# A nanobody on the strand and helix of a ubiquitin-like protein

The binder covers a surface where a beta strand runs beside a helix, with hydrophobic side chains between them and polar groups around the rim. This surface belongs to the target, a ubiquitin-like domain-containing protein from Lachnospiraceae; the sequence shown may be a single domain of it.

Target sequence: MKITITFKNGNTGESYDIAMDSRQRIETTLRVMKENLPGSMEGIGDRPQLRSDRTGRRLSEQSTYEESHIYTGDILLVSGEKDKK

Starting nanobody: EVQLVESGGGVVQPGGSLRLSCAASGFIIYDYNMSWVRQAPGKGPEWVSSIFKPDGLMLYADSVKGRFTISRDNSKNTLYLQMNSLRPEDTALYYCAKERFFTGAAIYSSQGTLVTVSS

Predicted structure:
């Protein structure tokens, strides 16, 4: 099923309107954005932190959008690793 | 020989819809990133939308989000742009391109199709 979401770089605040099949793994989005729009991944580094803005839940890049319960209109927040105490 | 042929442009009233087609020959569109770019009279080129190989991730300019949909049909080797809720500012010559952005020679490889949105 096709979904349309917002990709948001939590480090820069930049947002992008993207669409894909919900059975695509989130890691595919990260790879495509890095390869084709490297500014979209500015400040994020090798270990991106993924969250649903709607739920606040941490997501696995190895999961699909469907498995992660990400739907049209949601925001995928992507940020650099933040060190917890 | 690599060719891209755009069609489907025309004159339409504001709020109307058009579907643009880009028939490709000499290469398989599924194997490449494909883009739509437009150029309004007297202005520089503006990127509109891209679809990325092979997974079909789609990206849209803010100016068209929610109104335009990029797609492709591998069996017809054709790229599409469905344009809904058209506005006068969408008036432009529309090109398809074999690359994800207009920053290169791709714009010069085709004639485009003219879209005019006018009341």
């Amino acid at each position: 099923m096709k979904i349309t979401i917002t990709f948001k770089n939590g480090n820069t605040g930049e947002s992008y309107d993207i669409a894909m099949d919900s059975r695509q793994r989130i890691e595919t989005t990260l790879r495509v954005m890095k390869e084709n729009l490297p500014g979209s991944m500015e400040g994020i580094g090798d270990r991106p932190q993924l969250r649903s803005d709607r739920t606040g839940r941490r997501l696995s890049e190895q999961s699909t959008y469907e498995e992660s319960h990400i739907y049209t209109g949601d925001i995928l927040l992507v940020s650099g690793e933040k060190d917890k105490k | 020989e690599v060719q891209l042929v755009e069609s489907g442009g025309g004159v339409v009233q504001p709020g109307g819809s058009l579907r643009l087609s880009c028939a490709a020959s000499g290469f398989i569109i599924y194997d490449y990133n494909m883009s739509w770019v437009r150029q309004a009279p007297g202005k520089g080129p503006e990127w509109v939308s891209s679809i990325f190989k092979p997974d079909g991730l789609m990206l849209y300019a803010d100016s068209v989000k929610g109104r335009f949909t990029i797609s492709r049909d591998n069996s017809k080797n054709t790229l599409y742009l469905q344009m809904n809720s058209l506005r006068p500012e969408d008036t432009a010559l529309y090109y398809c391109a074999k690359e994800r952005f207009f920053t290169g020679a791709a714009i010069y490889s085709s004639q485009g199709t003219l879209v005019t949105v006018s009341s």

All structures and binding effects described here are inferred by computation, not observed in experiments. Numbering runs sequentially along each chain and follows no antibody scheme. Each trial mutates the binder and is compared with the parent, the best design so far, which is replaced only when predicted binding improves.

## The binder's loops against the strand and helix

What happens with serine in place of Asp55 and threonine in place of Leu57? Both sit in CDR2, the second binding loop. Asp55 makes a backbone hydrogen bond with target Gln24, touches Thr28 and forms a salt bridge with Arg31, while Leu57 nestles among target Ile18, Met20, Thr29 and Val32. Predicted binding is reduced, and no reliable complex emerges. Lost hydrophobic packing may contribute, but the two effects cannot be separated.

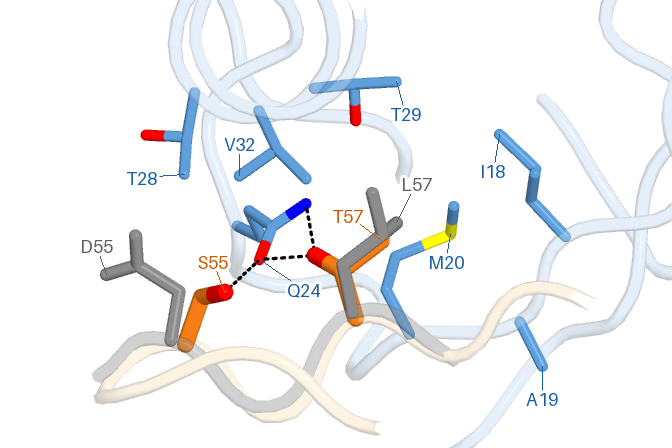
Serine in place of Asp55 and threonine in place of Leu57, with old side chains gray, new ones orange and target residues, including Met20, Gln24 and Val32, blue. Each close-up shows one of several predicted models, with close polar atoms joined by dashes; the text counts only contacts that most of the models share.

How does the binder fare with histidine in place of Leu59 and tyrosine in place of Phe101? Leu59, on the strand leaving CDR2, rests against target Leu37; Phe101, in CDR3, has no consistent partner. The pair is predicted to be harmful and leaves the binder's placement uncertain. One possibility is that polar histidine makes a poor neighbor for the target's leucine.

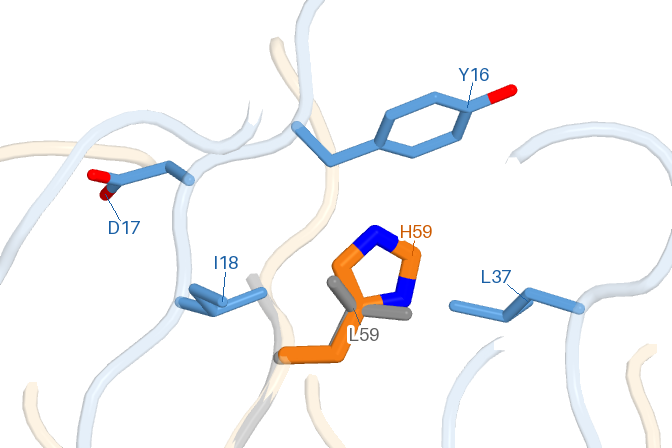
Histidine in place of Leu59, near target Tyr16 and Leu37.

What about histidine in place of Asn33 and leucine in place of Phe52? The binder's Asn33, in CDR1, hydrogen-bonds to target Asn36, and Phe52, in CDR2, lies against Val32 and Asn36 of the target helix. Predicted binding is reduced. There is no dependable structure to inspect, though either mutation could disturb the fit around Asn36.

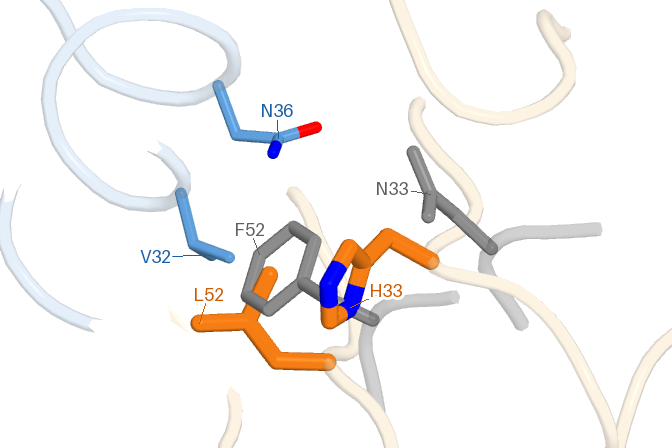
Histidine in place of Asn33 and leucine in place of Phe52, with target Val32 and Asn36.

What does glutamine in place of Leu57 do? The leucine spans the target's strand and helix, from Ile18 and Met20 to Thr29 and Val32. This mutation is predicted to be harmful, with no clear docking arrangement. A polar amide probably pays a price for leaving water to enter so hydrophobic a patch.

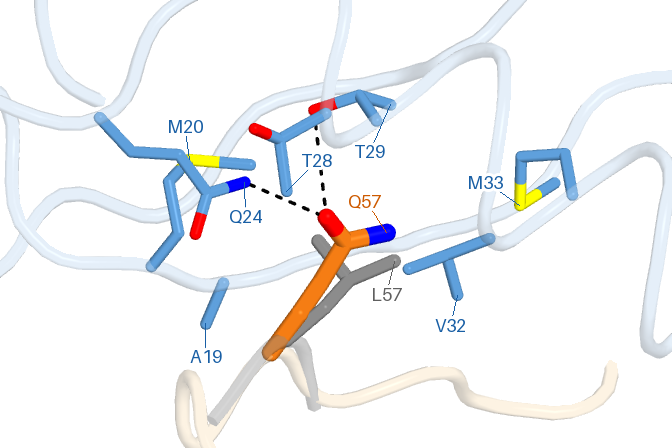
Glutamine in place of Leu57, among target Met20, Thr29 and Val32.

What follows from leucine in place of Phe52 and valine in place of Arg100? Phe52 covers target Val32 and Asn36, while Arg100, in CDR3, leans on Asn36 and hydrogen-bonds to its side chain and backbone. Predicted binding is reduced, and the new contacts are unresolved. Valine cannot supply arginine's side-chain hydrogen bonds, but losing the ring could also account for the result.

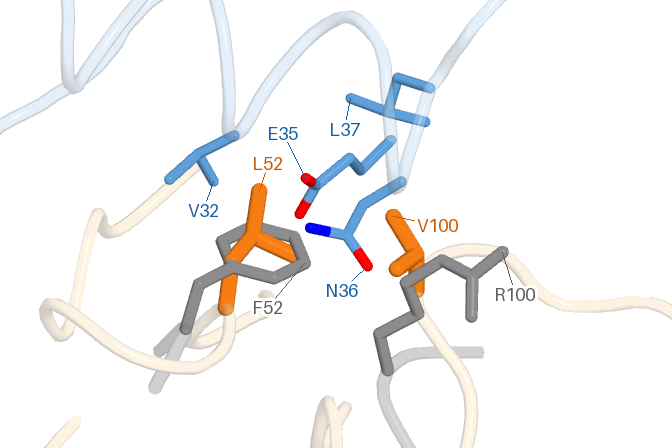
Leucine in place of Phe52 and valine in place of Arg100, beside target Val32, Asn36 and Leu37.

How does glutamate in place of Asp55 compare? The aspartate engages target Gln24, Thr28 and Arg31. Predicted binding is essentially unchanged, so the parent stays. Glutamate only grazes Gln24, which suggests that the original contacts, including the salt bridge, contribute little overall. Exposed charge pairs often do, because water competes for both partners.

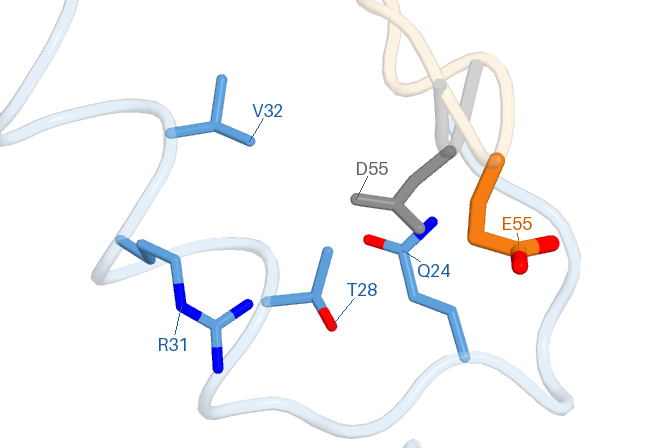
Glutamate in place of Asp55, with target Gln24, Thr28 and Arg31.

What does leucine in place of Phe52 do by itself? The ring normally meets target Val32 and Asn36. The mutation is predicted to be harmful, and the binder finds no convincing position. Hydrophobicity alone seems insufficient here: a broad, flat ring may cover the helix better than a branched chain. This loss could also explain both earlier pairs containing the same leucine.

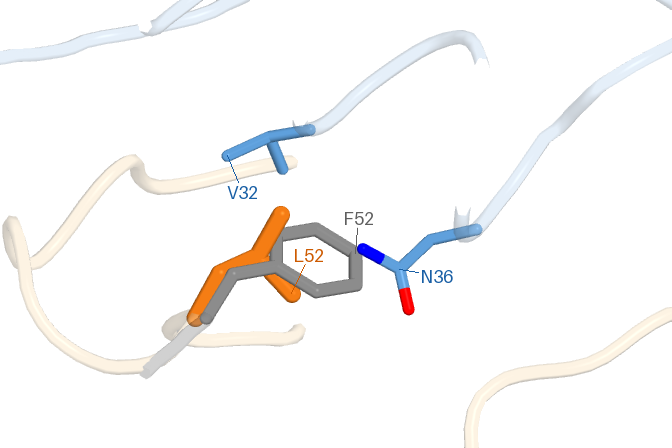
Leucine in place of Phe52, laid onto the parent's pose beside target Val32 and Asn36.

What comes of histidine in place of Phe52 and leucine in place of Phe101? Only Phe52 touches the target consistently, at Val32 and Asn36. Predicted binding is reduced, without a trustworthy model of the complex. Histidine keeps a ring, but a smaller, more polar one that may suit Val32 poorly; the CDR3 mutation could matter too.

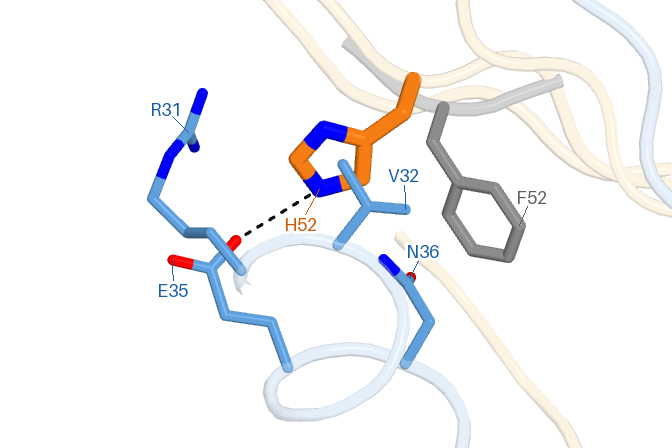
Histidine in place of Phe52, near target Arg31, Val32 and Asn36.

What is the effect of isoleucine in place of Leu57? Leucine contacts target Ile18, Met20, Thr29 and Val32. The mutation is predicted to be harmless, but brings no clear gain and is not kept. Isoleucine instead touches target Gln24, Thr28, Thr29 and Val32. Binder Phe101 takes over packing on target Asn36 from Arg100, and Asp55 loses its backbone hydrogen bond. The site apparently accepts another shape when size and hydrophobicity are preserved.

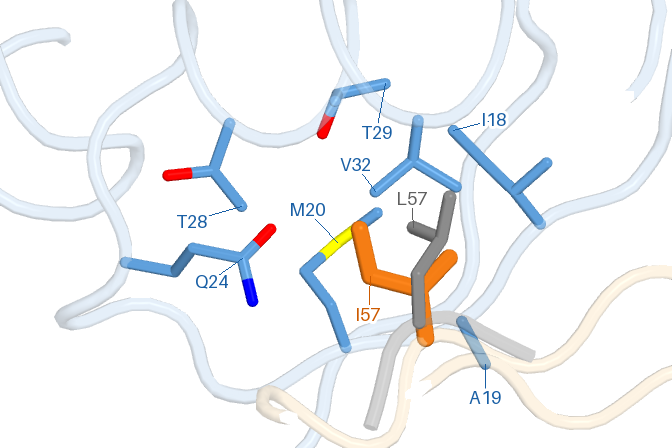
Isoleucine in place of Leu57, among target Ile18, Met20, Thr28 and Val32.

And asparagine in place of Leu57? Here again the leucine starts out between Ile18 and Met20 on the target strand and Thr29 and Val32 on the helix. Predicted binding is reduced, and the geometry is uncertain. Asparagine branches much as leucine does, so polarity is the likelier problem, as with glutamine.

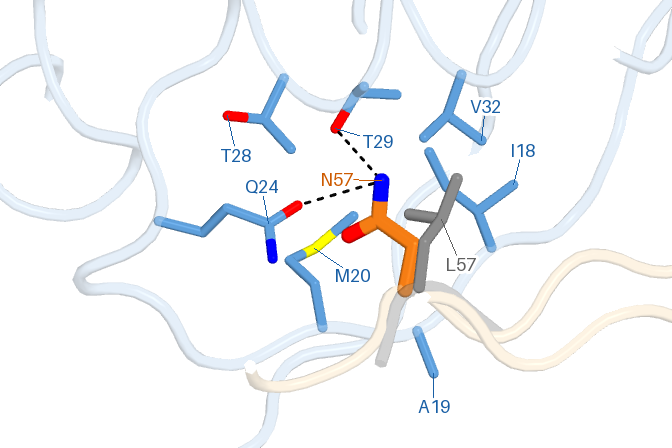
Asparagine in place of Leu57, with target Ile18, Met20, Thr29 and Val32.

How do histidine in place of Phe52 and valine in place of Leu59 act together? Phe52 lies on target Val32 and Asn36, and Leu59 on target Leu37. The combination is predicted to be harmful and yields no well-defined interface. Both side chains shrink and may cover their partners less fully, though neither effect is isolated.

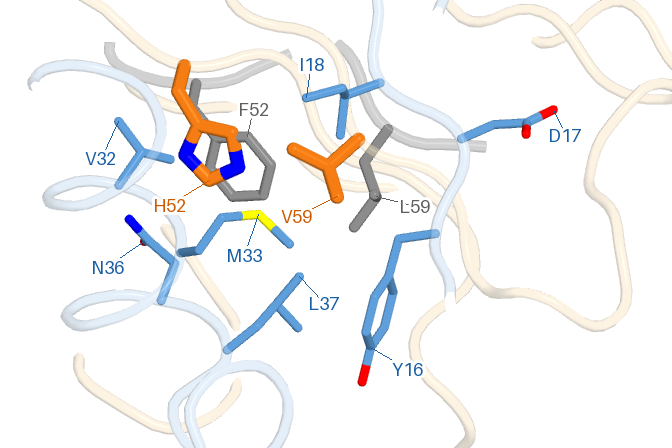
Histidine in place of Phe52 and valine in place of Leu59, near target Val32, Asn36 and Leu37.

## The CDR2 turn and the helix face

What happens with glutamate in place of Pro54 and alanine in place of Asp55? Pro54 has no regular target contact, whereas Asp55 meets target Gln24, Thr28 and Arg31. Predicted binding is improved, and both mutations enter the parent. Ala55 retains the backbone hydrogen bond to Gln24. Glu54 takes up the salt bridge with Arg31 and touches target Val32, although it approaches the target's negatively charged Glu35. Elsewhere, binder Leu59 reaches target Tyr16, and binder Lys65 pairs with target Asp17, which also comes near the like charge of binder Asp62. Relocating the acid or freeing the turn from proline might help, but the credit cannot be divided.

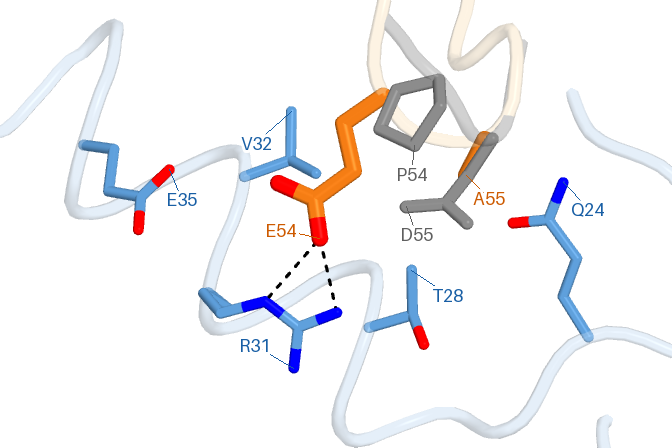
Glutamate in place of Pro54 and alanine in place of Asp55, with target Gln24, Arg31, Val32 and Glu35.

What about aspartate in place of Phe52 and lysine in place of Arg100? In this parent, Phe52 covers target Val32 and Asn36, and Arg100 hydrogen-bonds to Asn36. Predicted binding is reduced. Asp52 touches Val32 and hydrogen-bonds to Asn36 but sits near target Glu35, while Lys100 makes no lasting contact. Binder Trp47 gains packing on target Tyr16 and Leu37; binder Glu54, Leu57 and Leu59 lose it on target Val32, Met33 and Tyr16, respectively. Charge repulsion, the missing ring and the lost arginine bond are all plausible causes.

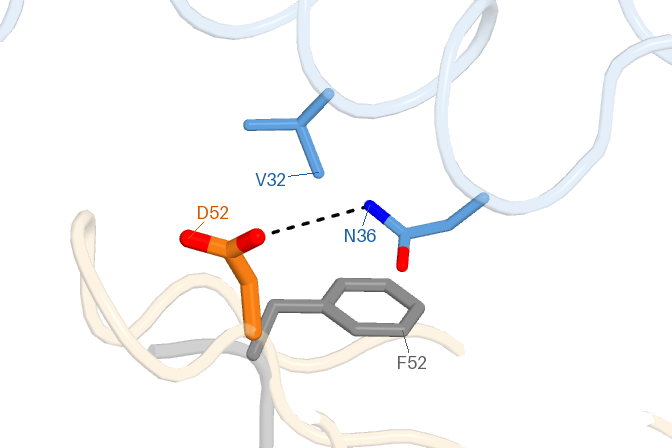
Aspartate in place of Phe52, beside target Val32 and Asn36.

What does threonine in place of Ala55 change? Alanine's only contact is the backbone hydrogen bond with target Gln24. The mutation is predicted to be helpful and is carried forward. Thr55 keeps that bond and adds packing against target Thr28, probably because its short branch fills space that alanine leaves empty. Meanwhile, binder Glu54 loses its contacts with target Arg31 and Val32, along with its unfavorable approach to Glu35. Once more, the salt bridge appears dispensable.

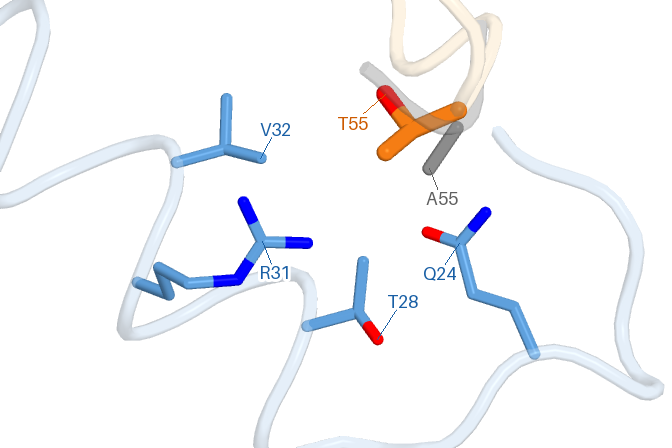
Threonine in place of Ala55, with target Gln24, Thr28 and Val32.

How does glutamine in place of Thr55 fare? Threonine has the backbone bond to target Gln24 and rests on Thr28. Predicted binding is greatly reduced, and the binder cannot be placed with confidence. Losing threonine's compact fit may be part of the reason. Yet glutamate, just as long, is tolerated here in the starting design, so length alone does not explain the size of the loss.

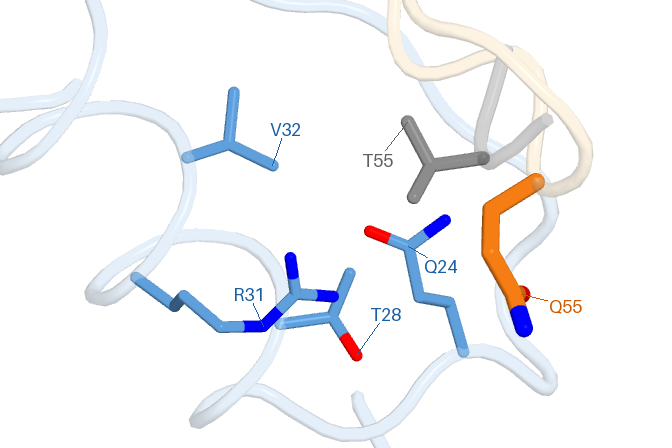
Glutamine in place of Thr55, near target Gln24, Thr28 and Arg31.

## Around target Asn36 and Leu37

What follows from lysine in place of Leu59 and isoleucine in place of Arg100? Leu59 now lies against target Tyr16 and Leu37, and Arg100 against target Asn36. The pair is predicted to be very harmful, with no credible bound arrangement. Lysine may bring a charge into a hydrophobic contact, while isoleucine lacks arginine's reach; either could be responsible.

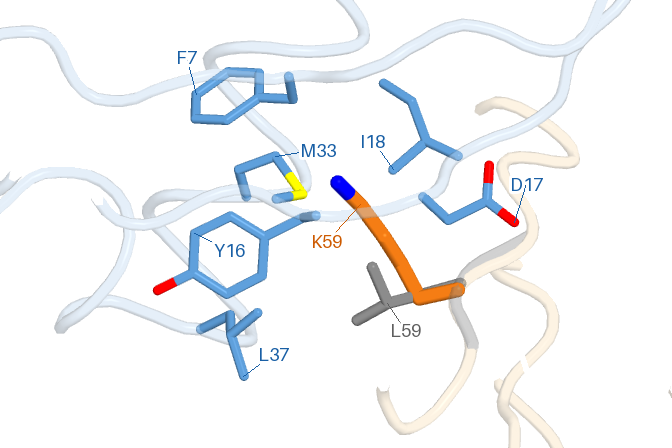
Lysine in place of Leu59, laid onto the parent's pose near target Tyr16, Ile18 and Leu37.

What is the effect of tyrosine in place of Phe52 and lysine in place of Arg100? Both original residues touch target Asn36, and Phe52 also meets target Val32. Predicted binding is sharply reduced, leaving no reliable contacts to read. Tyrosine's hydroxyl might crowd the helix, or lysine might substitute poorly for arginine's flat guanidinium group. Chemically conservative mutations are not necessarily safe.

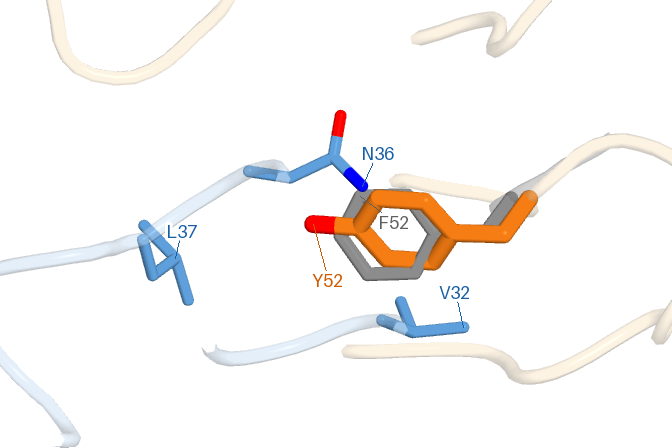
Tyrosine in place of Phe52, with target Val32, Asn36 and Leu37.

What comes of proline in place of Phe102? This CDR3 phenylalanine rests on target Leu37. Predicted binding is improved, and the mutation is kept. Proline preserves the Leu37 contact. Relative to the parent, binder Lys65 gains a salt bridge with target Asp17, while binder Leu57 and Tyr60 lose packing on target Thr29 and Asp17, respectively. These contacts do not clearly explain the gain; proline may hold the loop in a suitable shape.

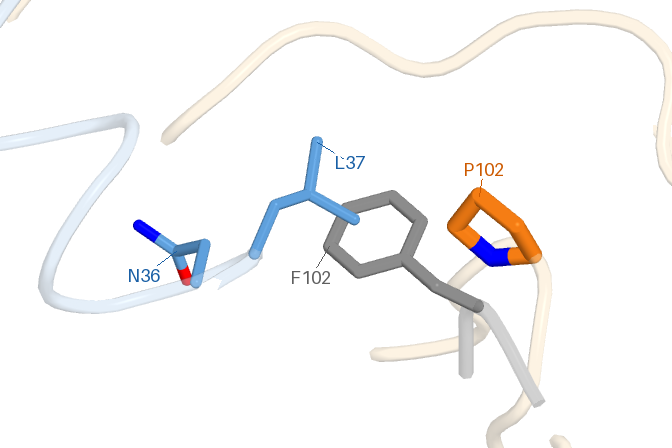
Proline in place of Phe102, beside target Asn36 and Leu37.

## The whole interface

The best design has glutamate in place of Pro54, threonine in place of Asp55 and proline in place of Phe102. Its predicted binding is greatly improved over the start, although confidence in the modelled interface is only moderate.

Final sequence: EVQLVESGGGVVQPGGSLRLSCAASGFIIYDYNMSWVRQAPGKGPEWVSSIFKETGLMLYADSVKGRFTISRDNSKNTLYLQMNSLRPEDTALYYCAKERFPTGAAIYSSQGTLVTVSS

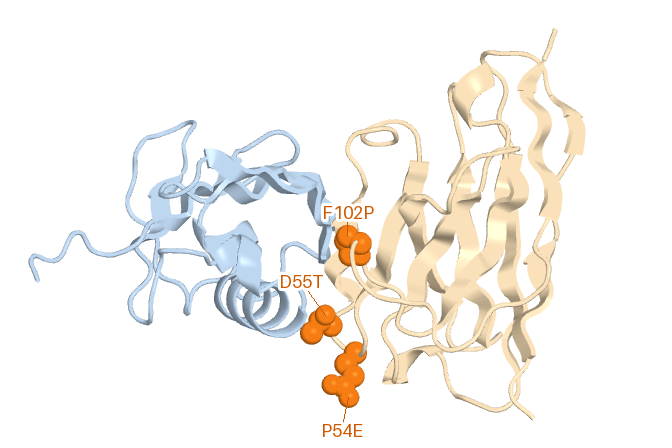
The whole final complex, with the target pale blue, the binder pale orange and side chains that differ from the start as orange spheres.

In the model, binder Met58 and Tyr60 pair backbone to backbone with target Ala19 and Asp17. Met58 also touches target Lys2, and binder Lys65 forms a salt bridge with Asp17; no trial tests these binder positions. Across the interface, binder Asn33 hydrogen-bonds to target Asn36, and binder Phe101 rests against it.

The predictions most clearly favor phenylalanine at binder position 52, over target Val32 and Asn36, and leucine or isoleucine at 57, in the neighboring hydrophobic patch. At 55 they favor compact threonine, which touches target Thr28 and keeps the backbone bond to Gln24; a salt bridge to target Arg31 seems optional. Beside target Leu37, they favor proline at 102 and, less certainly, leucine at 59.

They argue against leucine at 52, polar amides at 57 and glutamine at 55. Polar or charged replacements at 52 and 59, and replacements for Arg100, also look risky, although that evidence comes only from paired mutations.